# A helical minibinder against a cupin domain

The starting design was a helical minibinder of 72 residues, set against a cupin domain-containing protein from Novosphingobium.

Target sequence: MAVHVVYARADGHSCLAPVTVRSAPEYGDPPLSTPGWRTLVWDIGPLVDPFHTSKGCGSFQLVLEGALRIRVTGGSLREAIARPGDAFVFVDTQGQGHEASRLEGTPLTALNLRFPPDWDAVRQPFADWPEEAVPFPAPNR

Starting design: MTLKQGKKLVKLILPALIKAIRIYGADPDALIKNLRKEVKEWKKSMSKKDQKELSKFVEKEIKKFYKELAKQ

The binder's first helix lay across a largely hydrophobic surface. At one end its K8 formed a salt bridge with target E65, and at the other its I23 and Y24 nestled against residues including target F60 and P125. Both this helix and the second leaned on target W37. All structures and effects on binding described here were computed, not measured.

## 1. L12->Y and E38->H

Binder L12 rested on target L64 and E65, while binder E38 only grazed target W37, R38 and T39. Mutating them together gave a predicted loss, and the starting design was kept. H38 lay against target W37 and hydrogen-bonded to its backbone, but Y12 retained only the contact with target E65. Tyrosine may have fitted less well than leucine, although either mutation could have been responsible.

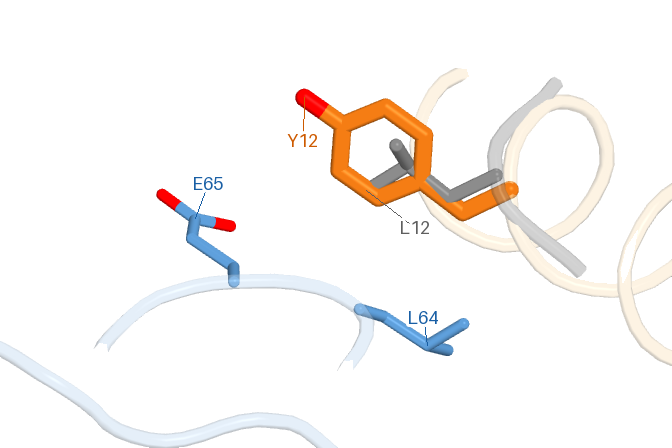
Binder L12->Y beside target L64 and E65, with the old side chain gray, the new one orange and target residues blue. The close-ups each come from a single predicted structure, whose polar contacts are dashed; the text goes by what most predictions agree on, which may be fewer bonds.

## 2. Y24->F and W42->M

Binder Y24 sat among target L32, F60, F115, V122, P125 and F126, hydrogen-bonding to the backbones of L32 and V122. Binder W42 had no lasting contact with the target. The step brought a predicted gain, and both mutations were carried forward.

F24 gave up target V122 but kept the other contacts, and binder I23 now reached target F126. M42 stayed out of the interface. This nonpolar pocket may have preferred a ring without a hydroxyl, which is costly to strip of water, though an indirect effect of M42 could not be excluded.

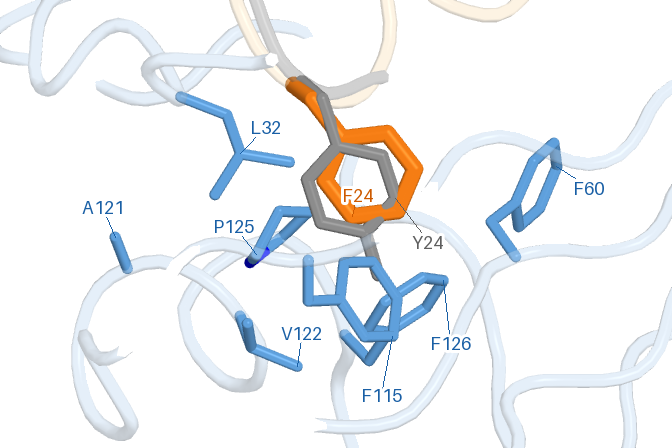
Binder Y24->F among target L32, F60, F115, V122, P125 and F126.

## 3. A20->I and R36->Y

The small binder A20 scarcely reached target L111 and L113, and binder R36, in the second helix, had no stable partner on the target. A predicted gain followed, making this the best design so far, with both mutations retained.

I20 settled onto target F60 and L111, while Y36 remained unengaged. Binder A16 lost its contact with target L111, as did binder I23 with target F60. The larger side chain probably filled a hydrophobic gap, taking over from its neighbors, but it was not tested alone.

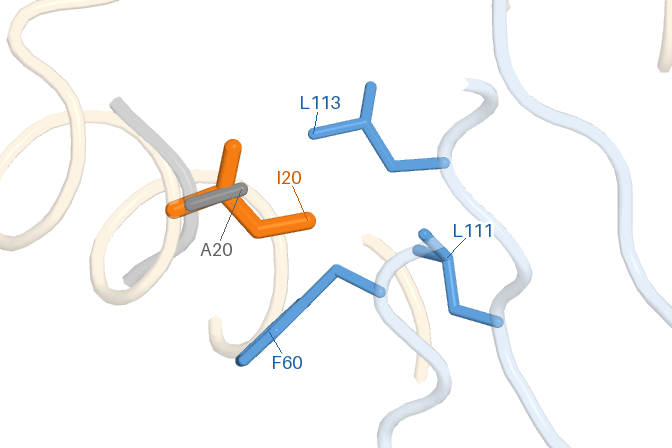
Binder A20->I with target F60, L111 and L113.

## 4. K8->D and A26->V

Binder K8 supplied the salt bridge to target E65, and binder A26, in the loop after the first helix, brushed target L32. Predicted binding was essentially unchanged, so neither mutation was kept. D8 lost the salt bridge, while V26 made firmer contact with target L32. Either the ion pair mattered little, as is common for exposed charges, or the two effects cancelled.

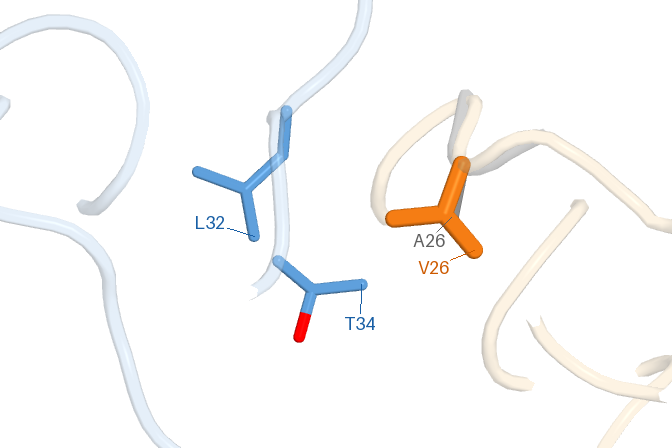
Binder A26->V near target L32 and T34.

## 5. L12->Y and N34->M

Binder L12 again started on target L64 and E65, while binder N34 touched target W37 and hydrogen-bonded to its backbone. The result was a predicted loss against the best design so far. Y12 kept both contacts this time. M34 lay on target G36 and W37 without the hydrogen bond, and binder E38 lost its bond to the backbone of target T39. Weaker polar anchoring was a plausible cause, though the tyrosine may also have contributed.

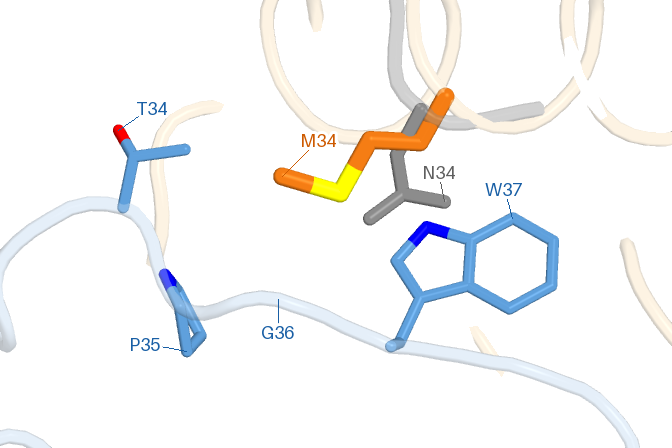
Binder N34->M alongside target T34, P35, G36 and W37.

## 6. L17->E and F24->I

Binder L17 spanned target W37 and L111. Binder F24 occupied the pocket of target L32, F60, L113, F115, P125 and F126. Replacing both produced a large predicted loss. E17 no longer rested on target L111, and I24 lost target F115 and L32, including the backbone hydrogen bond. Binder N34 also lost its bond to target W37. A charge on a nonpolar surface and an underfilled pocket could each have been costly.

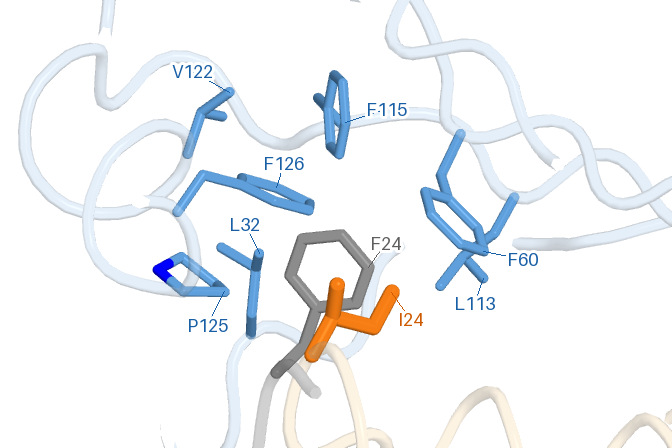
Binder F24->I amid target L32, F60, L113, F115, P125 and F126.

## 7. R22->M and L31->T

By this step binder R22 made no persistent contact, and binder L31 hydrogen-bonded to target W37 through its own backbone. The mutations yielded neither a predicted gain nor a loss and were set aside. M22 stayed free of the target, and T31 preserved the bond, presumably because a main-chain interaction can survive a change of side chain.

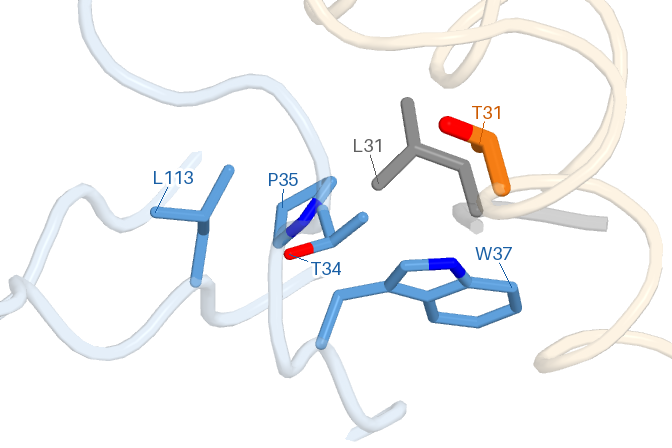
Binder L31->T with target T34, P35, W37 and L113.

## 8. A16->G and Q51->R

Binder A16 lightly touched target L62, L64 and L111, whereas binder Q51, in the third helix, lay outside the interface. Predicted binding held level, and the best design so far stood. G16 skimmed the same leucines, R51 found no partner, and nearby contacts shifted, with binder I13 trading target T39 for L111. The alanine methyl group apparently added little.

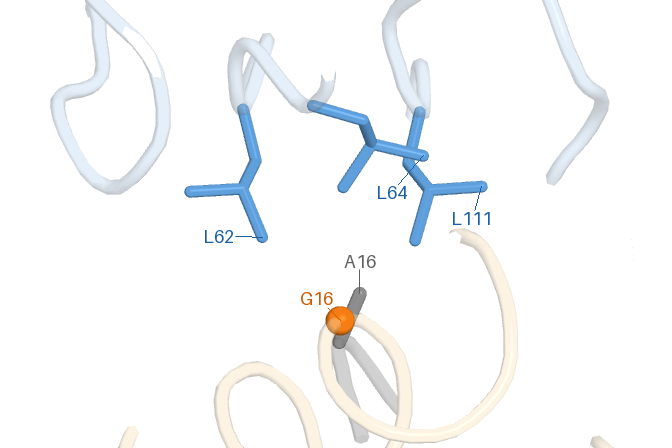
Binder A16->G facing target L62, L64 and L111.

## 9. I23->F and A26->L

Binder I23 fitted against target M1, V21, P125 and F126, while binder A26 just reached target L32. A large predicted loss resulted. F23 kept target M1 and V21 but exchanged P125 and F126 for F60, and L26 spread over target L32, P35 and L113. The ring may have been the wrong shape for the isoleucine's niche, or the bulkier loop may have disturbed the fit.

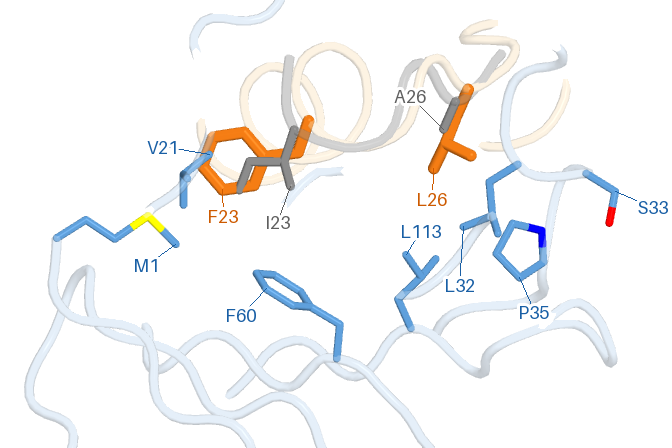
Binder I23->F and A26->L with target M1, V21, L32, P35, F60 and L113.

## 10. I13->F and I23->W

Binder I13 lay on target W37 and T39, and binder I23 on target M1, V21, P125 and F126. With aromatic residues at both positions, the predicted loss was large. F13 kept its contacts and added target L64. W23, like the phenylalanine before it, left target P125 and F126 for F60. The repetition suggested that position 23 suited a compact aliphatic residue, although neither step isolated it.

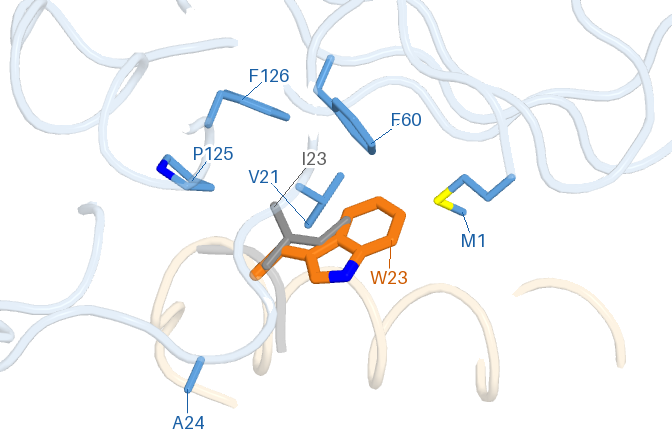
Binder I23->W among target M1, V21, F60, P125 and F126.

## 11. A16->Y and G25->T

Both original residues made only glancing contacts, binder A16 with target L62, L64 and L111, and binder G25 with target G28, P31 and L32. Enlarging them led to a predicted loss. Y16 pressed on target L62, L64 and G85, and T25 on target P31. These added contacts did not explain the result, though crowding or strain in the binder's loop was possible.

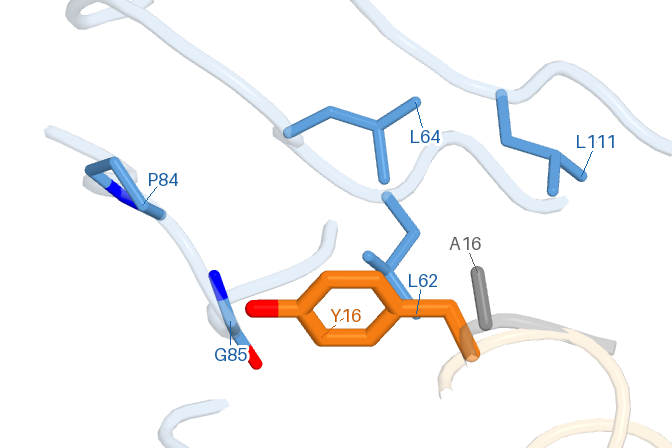
Binder A16->Y beside target L62, L64, G85 and L111.

## 12. N34->F and E38->V

Binder N34 hydrogen-bonded to the backbone of target W37. In the best design so far, E38 lay along target W37 and R38 and bonded to both the backbone and side chain of target T39. The hydrophobic replacements gave a predicted loss.

F34 moved onto target R38 and T39, and V38 made no lasting contact. Farther away, binder I13 parted from target W37 and T39, and binder F24 lost its backbone bond to target L32. The polar pair may therefore have helped to position the whole binder.

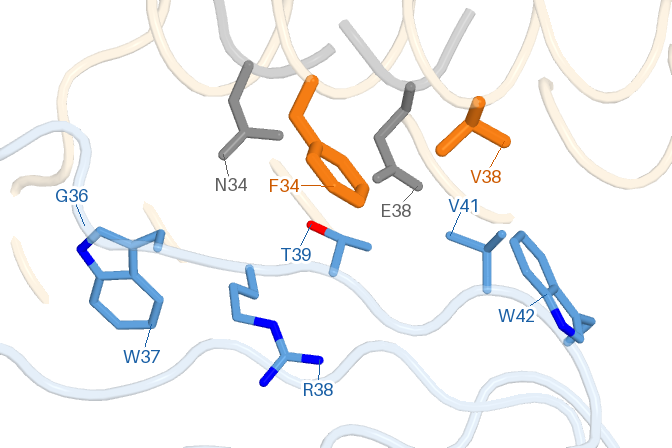
Binder N34->F and E38->V along target G36, W37, R38 and T39.

## 13. L17->I and E38->P

Binder L17 bridged target W37 and L111, and binder E38 engaged target W37, R38 and T39. This step ended in a predicted loss. I17 held only target W37, and P38 fell out of contact. Branching nearer the backbone may have shortened the reach of residue 17, while proline could not replace the glutamate's hydrogen bonds and may have distorted the helix.

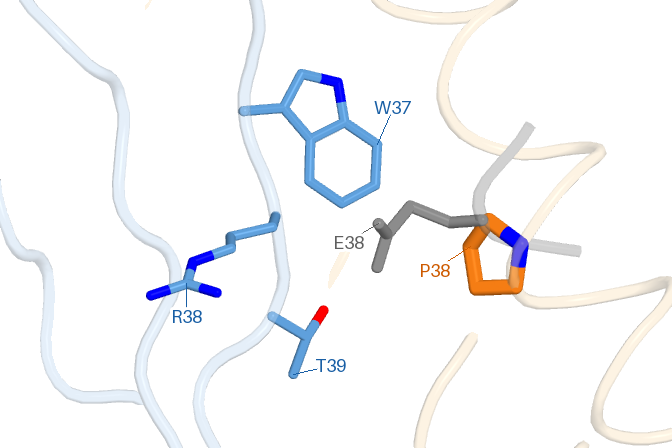
Binder E38->P opposite target W37, R38 and T39.

## 14. A16->M and L17->V

Of these neighbors in the binder's first helix, A16 grazed target L62, L64 and L111, and L17 sat on target W37 and L111. The pair of mutations caused a large predicted loss. M16 engaged target L62 and L64, but binder L12 lost target L64 and V17 lost target L111. Valine was probably too short, and methionine may have displaced an existing contact.

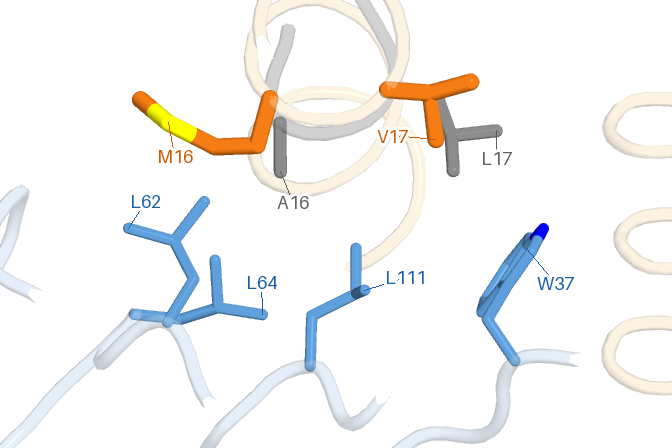
Binder A16->M and L17->V with target W37, L62, L64 and L111.

## 15. L17->Q and E38->D

These mutations altered the binder leucine lying on target W37 and L111 and the binder glutamate bonded to target T39. The predicted loss was large. Q17 only brushed target L111, and D38 only brushed target R38. Hydrogen bonds also vanished between binder F24 and target L32, and from binder L31 and N34 to target W37. Polarity at position 17 and a shorter acid at 38 seemed together to loosen both helices' hold.

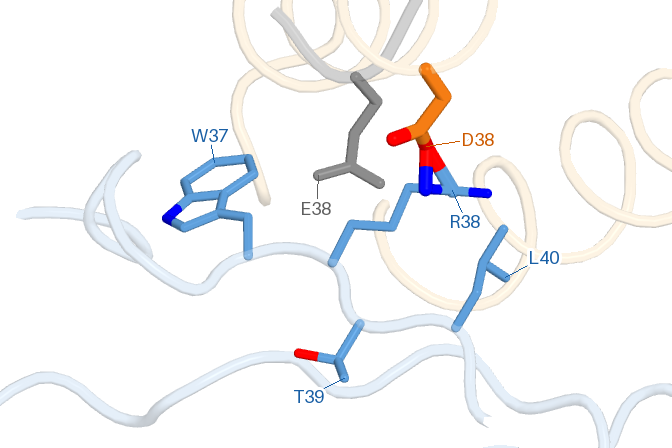
Binder E38->D near target W37, R38, T39 and L40.

## 16. K11->R and G25->N

Binder K11 had no regular contact with the target, and binder G25 skirted target G28, P31 and L32. Predicted binding stayed about the same, and the mutations were not adopted. R11 remained unengaged, and N25 only grazed target G28, D29 and P31. Asparagine can adopt some of the backbone turns favored by glycine, which may explain the tolerance.

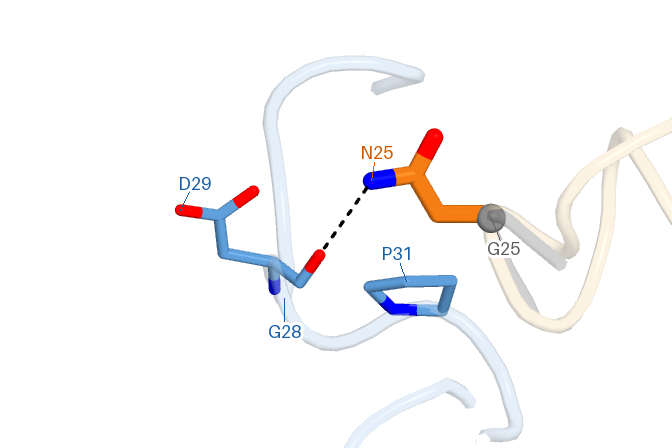
Binder G25->N beside target G28, D29 and P31.

## The final design and what the target wants

The best design overall came from step 3. It carried A20->I, Y24->F, R36->Y and W42->M, and showed a large predicted gain over the start, with a confidently modelled interface.

Final design: MTLKQGKKLVKLILPALIKIIRIFGADPDALIKNLYKEVKEMKKSMSKKDQKELSKFVEKEIKKFYKELAKQ

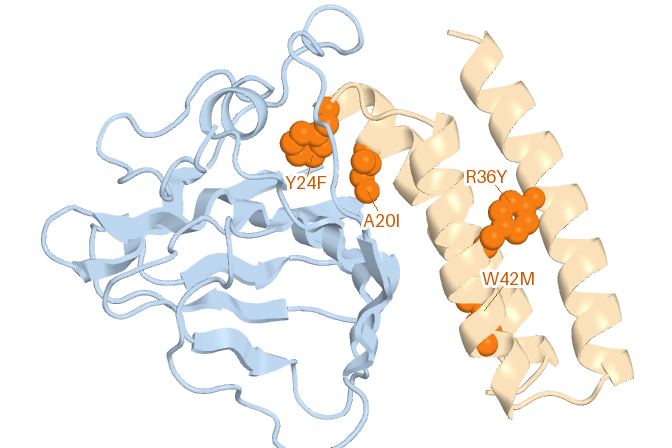
The final complex, with the target pale blue, the binder pale orange and the side chains that differ from the start as orange spheres.

The predictions favored a closely fitted hydrophobic stripe along the binder's first helix. It comprised leucine at 17 across target W37 and L111, isoleucine at 20 on target F60 and L111, isoleucine at 23 reaching target P125 and F126, and phenylalanine at 24 in the pocket bounded by target L32 and F115. Binder L12 and I13 extended the stripe to target L64 and T39. On the second helix, the predictions favored polar side chains of suitable length, with binder N34 and E38 hydrogen-bonding to target W37 and T39.

Because mutations came in pairs, individual preferences remained inferences. The predictions argued against polar or beta-branched residues at binder position 17, aromatic rings at 12 and 23, bulk at 16, removal of the ring at 24, and loss of the hydrogen bonds made by N34 and E38. They tolerated conservative changes at the margins, but extra contacts alone did not ensure a predicted gain.